# Editing a minibinder against a Bacteroidota hotdog fold thioesterase

The target is a hotdog fold thioesterase from Bacteroidota, possibly just one domain of the protein.

Target sequence: MNALIAGTLMESLGIIFTEYREGYICATMPVDARTKQPAGLLHGGASAALAESLGSMGSLALIDREKQSIVGIEINASHVRKVSEGFVTGQAELIARSTKLHVWQIRIIDEKSRLVCLSRLSVMVIDKKH

Starting minibinder, 86 residues: SEDDEDEYEELKETFKELIKEVAEKAGDSENFEALEKEVEKELEKLPEEERVEVLKKIVRLLKFFIKVGIFNVKFIKAAFRRILRR

Structure prediction before any mutation:
């Protein structure tokens, strides 16, 4: 189950959700030993994991979990600023929604609100049998 | 204002109901009762004009946690503390 696995990684990376509205979800993630790459900077993969977590959980909150589930189809991430300490904040906005497809744009920013990573996540909504 | 006070009281009732729901699903009424009291106490420390907006964010986030199946008290507590510290 993708939500359970994402929840486990979210805990391991220190991801804390701080806001939710329909089509909008935010979380913070620390820049420390849990999320750094060997050179002491925020790992691009950790940023991608934050983006995936935000969009996937945002989509999960939009569906009827008794009748539907979700699966991530594709994520991209452009890493545009280095961060070596503190926190980053991920801000996910739903930019397209159909019966079967959600597309999220995620902006990850540093503590001075400068862009660190720009990401897009595509999520497919799948009907459950029965 | 009077409209804000009415909304605040409605939000408080909603918050209490949602906390009870999460506590039942988590099987952890003691820790969630303590969390409920902590949030109410911290809200009282805020300027009166800020209480509705802050509690609204907390209620929205709690509804989100319920919808997606997040019932871990430590995780929820961390989220509420982040909102309350602003």

The site spans target strand residues I16 to Y20, I25, T28 and F87, helix residues M57, L60 and A61, and nearby loops. The binder faced it mainly with helices 3 and 4. All structures and binding effects here came from computational prediction, not laboratory tests.

Each candidate was built on and compared with the reference, meaning the best design so far.

## F64Y

Bottom line on F64Y: much poorer predicted binding. On binder helix 3, F64 had packed against target F17, Y20, I25, M57 and A61. Tyrosine hydrogen-bonded to the M57 backbone but lost F17, and the pose shifted. This largely hydrophobic pocket probably accommodates a hydroxyl poorly.

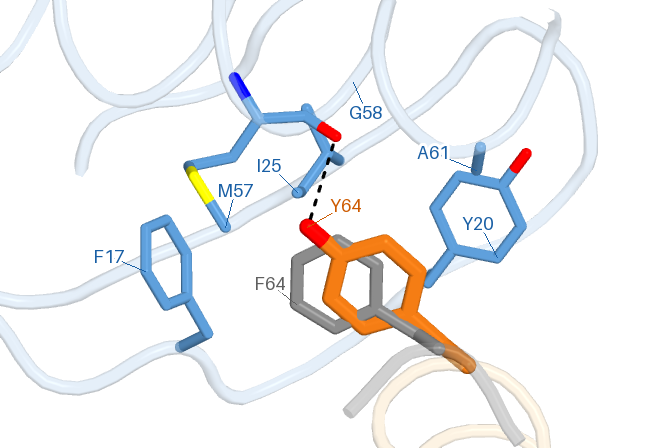
F64Y near target F17, Y20, I25, M57 and A61, with the old side chain gray, the new one orange and target residues blue. Each close-up shows one of several predicted models, with close polar atoms joined by dashes; the text counts only contacts that most of the models share.

## R82I

The predicted effect of R82I on affinity was negligible. In helix 4, arginine had touched target T18 and F87 and hydrogen-bonded to T28. Isoleucine packed on I16 and T18 instead, suggesting that nonpolar contact could substitute for that bond.

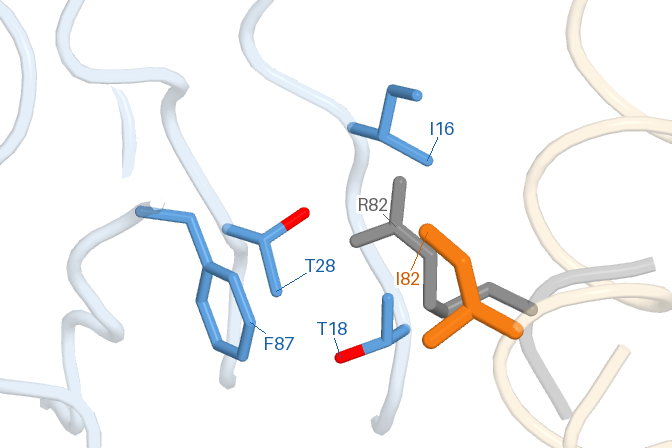
R82I beside target I16, T18, T28 and F87.

## L61Y

Where L61Y was made, modelled affinity fell sharply. Tyrosine kept this helix 3 leucine's contacts with target F17, T18 and E19 and added backbone hydrogen bonds to T18 and E19. The contacts don't explain the drop, though the ring may have been too bulky.

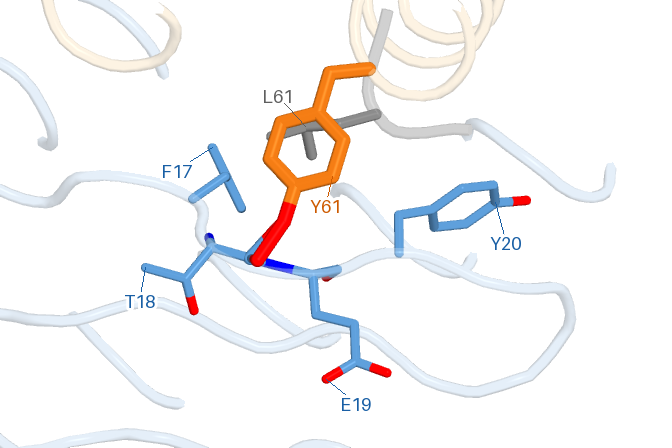
L61Y beside target F17 to Y20.

## F75Y

Predicted binding after F75Y was stronger. The helix 4 phenylalanine had rested on target F17, whereas tyrosine packed on I5 and I16 and hydrogen-bonded to the backbone of I15 and F17. Its hydroxyl plausibly found available backbone partners while the ring covered hydrophobic surface. This became the reference.

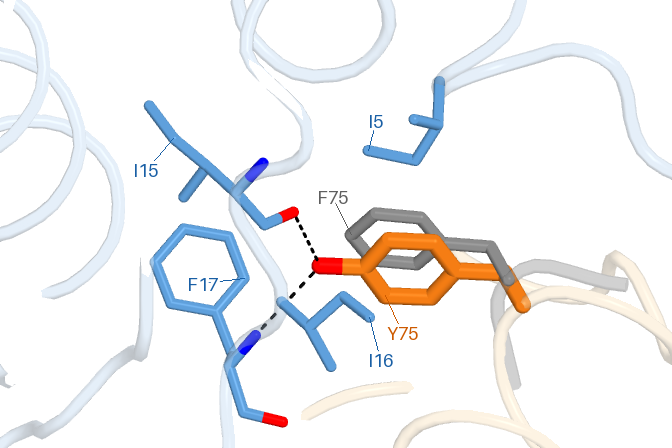
F75Y among target I5, I15, I16 and F17.

## L61A

Under L61A, the modelled interaction was strongly disfavoured. Leucine had spanned target F17, T18 and E19, but alanine only grazed T18. A methyl group was presumably too short to cover the strand.

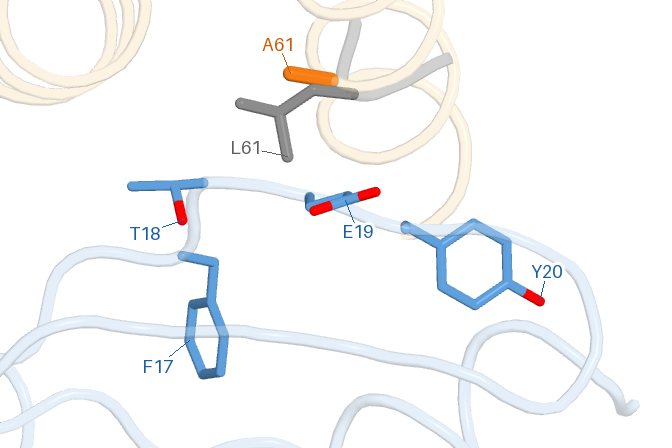
L61A opposite target F17 to Y20.

## E17A

Consider E17A: predicted affinity was neither clearly raised nor lowered. Neither glutamate nor alanine at this binder helix 1 position made lasting contact with the target, which likely explains the indifference.

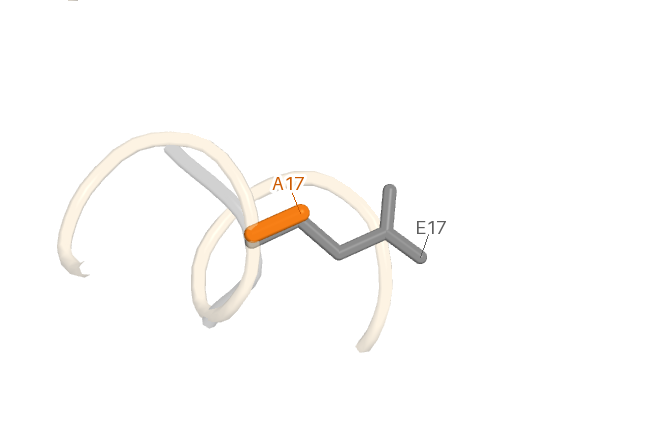
E17A on the binder, with no target residue close enough to draw.

## L61T + R82E

L61T + R82E came down to poorer predicted binding. Binder T61 contacted target T18 and hydrogen-bonded to its backbone, but gave up F17 and E19. E82 traded T28 and F87 for I16, retaining T18. Lost coverage at 61 would fit the alanine result, although the charge reversal could also have contributed.

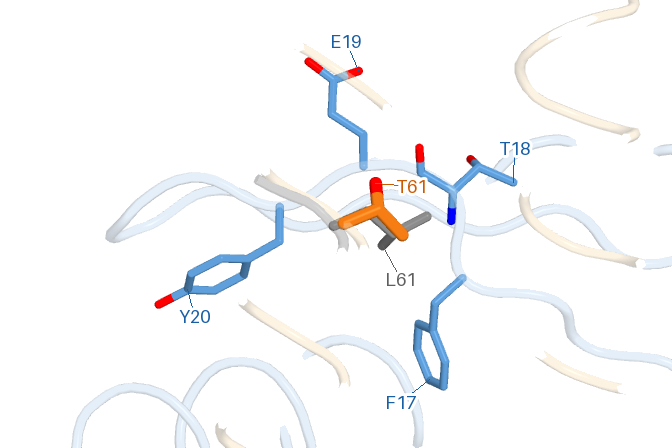
L61T alongside target F17 to Y20.

## N72D + R82K

The expected effect of N72D + R82K on affinity was beneficial. Binder loop residue N72 had touched target N2, while aspartate had no steady partner. Lysine packed on I16, T18 and T28, without arginine's F87 contact or T28 hydrogen bond. Its flexible chain may suit that surface, but neither edit was tested alone. Both entered the reference.

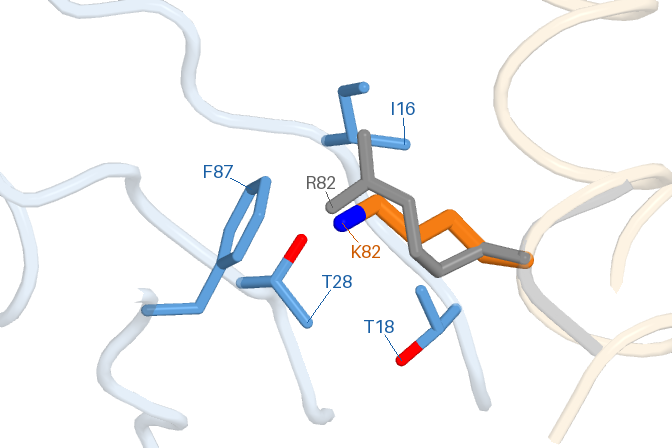
R82K beside target I16, T18, T28 and F87.

## K57Q + F71V

With K57Q + F71V, computed affinity was preserved. In helix 3, K57 had brushed target E19, and glutamine instead hydrogen-bonded to the T18 backbone. Binder loop position 71 had no persistent contact as either residue. The new bond brought no evident net gain.

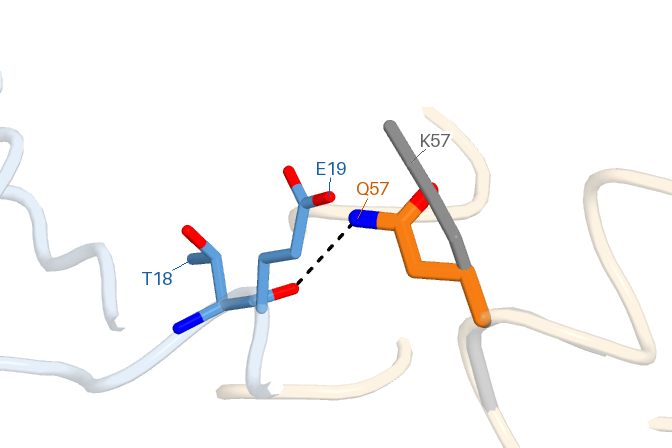
K57Q near target T18 and E19.

## E7Q + K57Q

Binding after E7Q + K57Q was predicted to be about the same. Binder Q57 again reached the backbone of target T18. Position 7, in helix 1, stayed off the interface, so removing its charge probably mattered little.

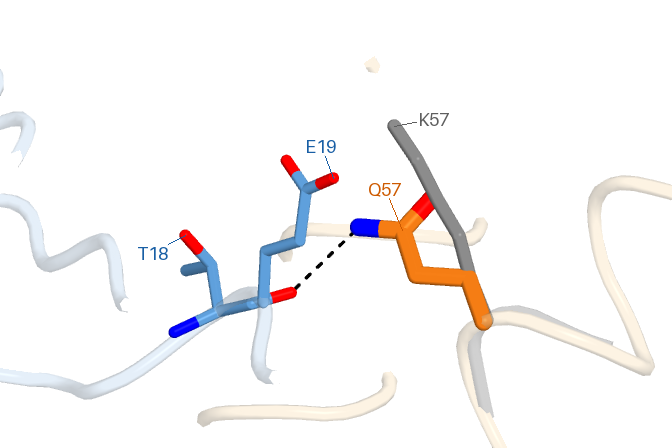
K57Q, from E7Q + K57Q, with target T18 and E19.

## K57Q

Under K57Q alone, the modelled interaction was essentially unaffected. The same bond to target T18 replaced the glancing E19 contact, perhaps only compensating for the water that glutamine had to shed. None of the Q57 candidates replaced the reference.

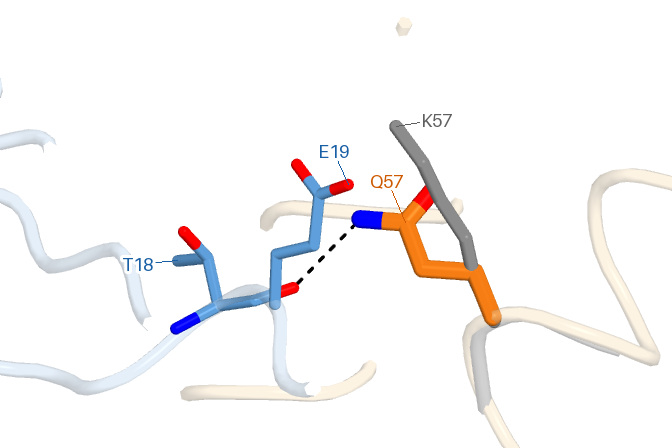
The single edit K57Q facing target T18 and E19.

## F64Y + Y75K

Take F64Y + Y75K: predicted affinity was greatly lowered. Binder Y64 again lost target F17, this time without a bond to M57. K75 touched E11, abandoning tyrosine's packing on I5, I16 and F17 and its backbone bonds. F64Y had been costly alone, so lysine's share is uncertain.

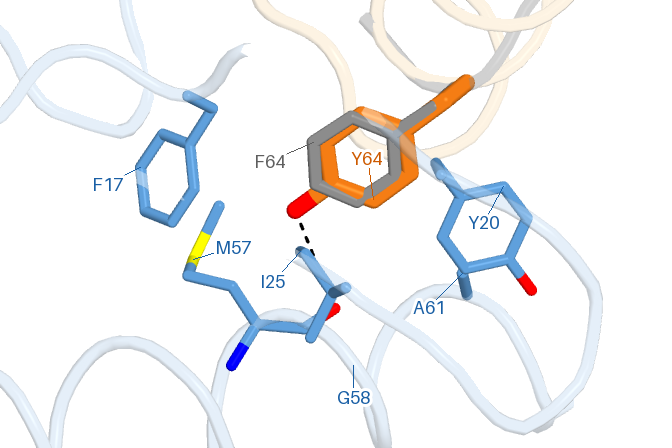
F64Y among target F17, Y20, I25, M57 and A61.

## A78R + K82N

The verdict on A78R + K82N was poorer predicted binding. In helix 4, arginine packed on target I16, which A78 had hardly reached. Asparagine at 82 kept T18 but lost I16 and T28. The shorter, polar side chain may have cost more than arginine returned, though the edits weren't separated.

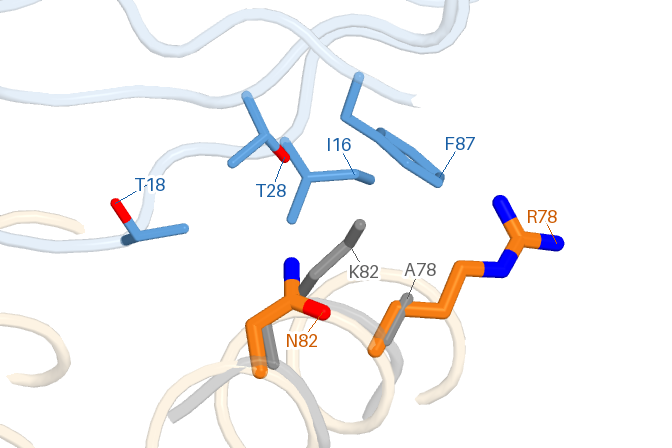
A78R + K82N near target I16, T18, T28 and F87.

## Y75R + K82A

The computed effect of Y75R + K82A on affinity was detrimental. Binder R75 exchanged tyrosine's contacts for a salt bridge to target E11 and a backbone hydrogen bond to G7. A82 lost T28 and only skimmed I16 and T18. The new polar contacts apparently could not repay the combined losses along the strand.

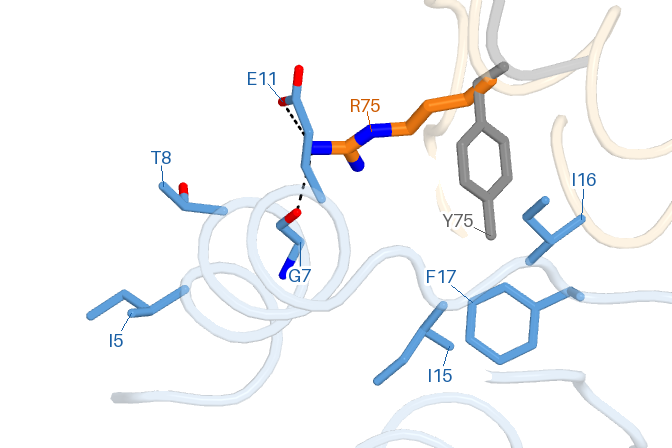
Y75R with target I5, G7, E11 and I15 to F17.

## A79F

Where A79F was made, predicted affinity slipped. This helix 4 alanine had sat lightly against target I16 and F17. Phenylalanine packed on I16, but binder K82 lost T18, suggesting that the ring crowded the helix's approach.

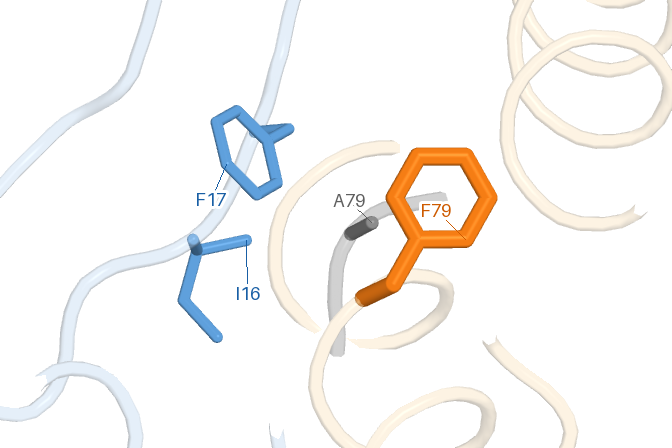
A79F beside target I16 and F17.

## L61I

Modelled binding after L61I was much the same. Isoleucine retained target F17, T18 and E19, although binder F65 lost F17 and K82 lost I16. Similar size and hydrophobicity probably made it an adequate substitute. The reference kept leucine.

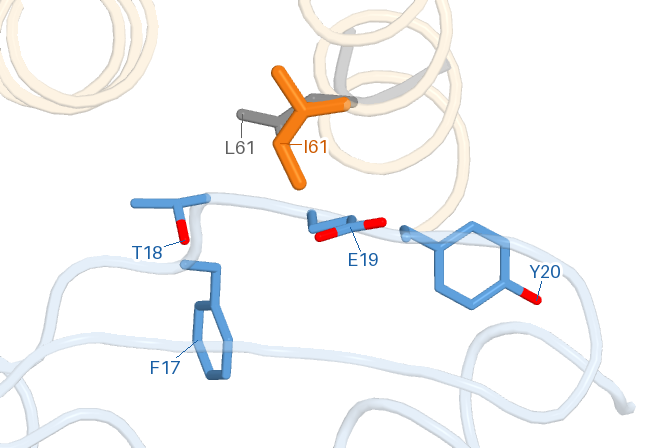
L61I against target F17 to Y20.

## A79D

Under A79D, the interaction was predicted to be heavily disfavoured. Aspartate turned alanine's light touch into packing on target I16 and F17, with a hydrogen bond to the F17 backbone. Meanwhile, binder F65 lost F17 and K82 lost I16. Burying a charge beside hydrophobic residues likely outweighed the bond.

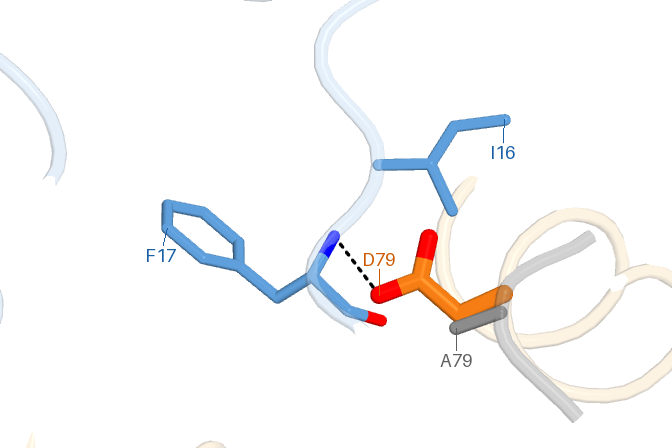
A79D beside target I16 and F17.

## What this target wants

The best design carried N72D + F75Y + R82K. It had a confidently modelled interface and far better predicted binding than the start.

Final sequence: SEDDEDEYEELKETFKELIKEVAEKAGDSENFEALEKEVEKELEKLPEEERVEVLKKIVRLLKFFIKVGIFDVKYIKAAFRKILRR

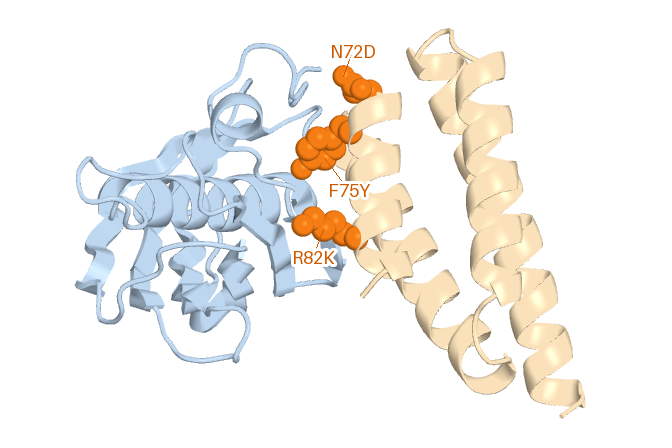
The whole final complex, with the target pale blue, the binder pale orange and side chains differing from the start as orange spheres.

The predictions favoured hydrophobic coverage around target F17. On binder helix 3, that meant phenylalanine rather than tyrosine at 64, and leucine or isoleucine at 61. Binder F65 also covered target F17, V68 met M57, L60 and A61, I70 met I5, and K67 and V68 made backbone hydrogen bonds to R65, but those binder positions were never varied.

On helix 4, the models preferred tyrosine at 75, combining ring packing with bonds to the target backbone, and a small, uncharged alanine at 79. Lysine at 82, lying across target I16, T18 and T28, was favoured together with D72, though their separate contributions remain unknown. Binder positions 7, 17, 57 and 71 tolerated the edits tried.

The predictions argued against shrinking or enlarging 61, adding a hydroxyl at 64, and placing bulk or negative charge at 79. Basic residues at 75 and short ones at 82 also fared worse, though only in paired edits. An extra hydrogen bond was no guarantee of better predicted binding: the side chain also had to suit the surface around it.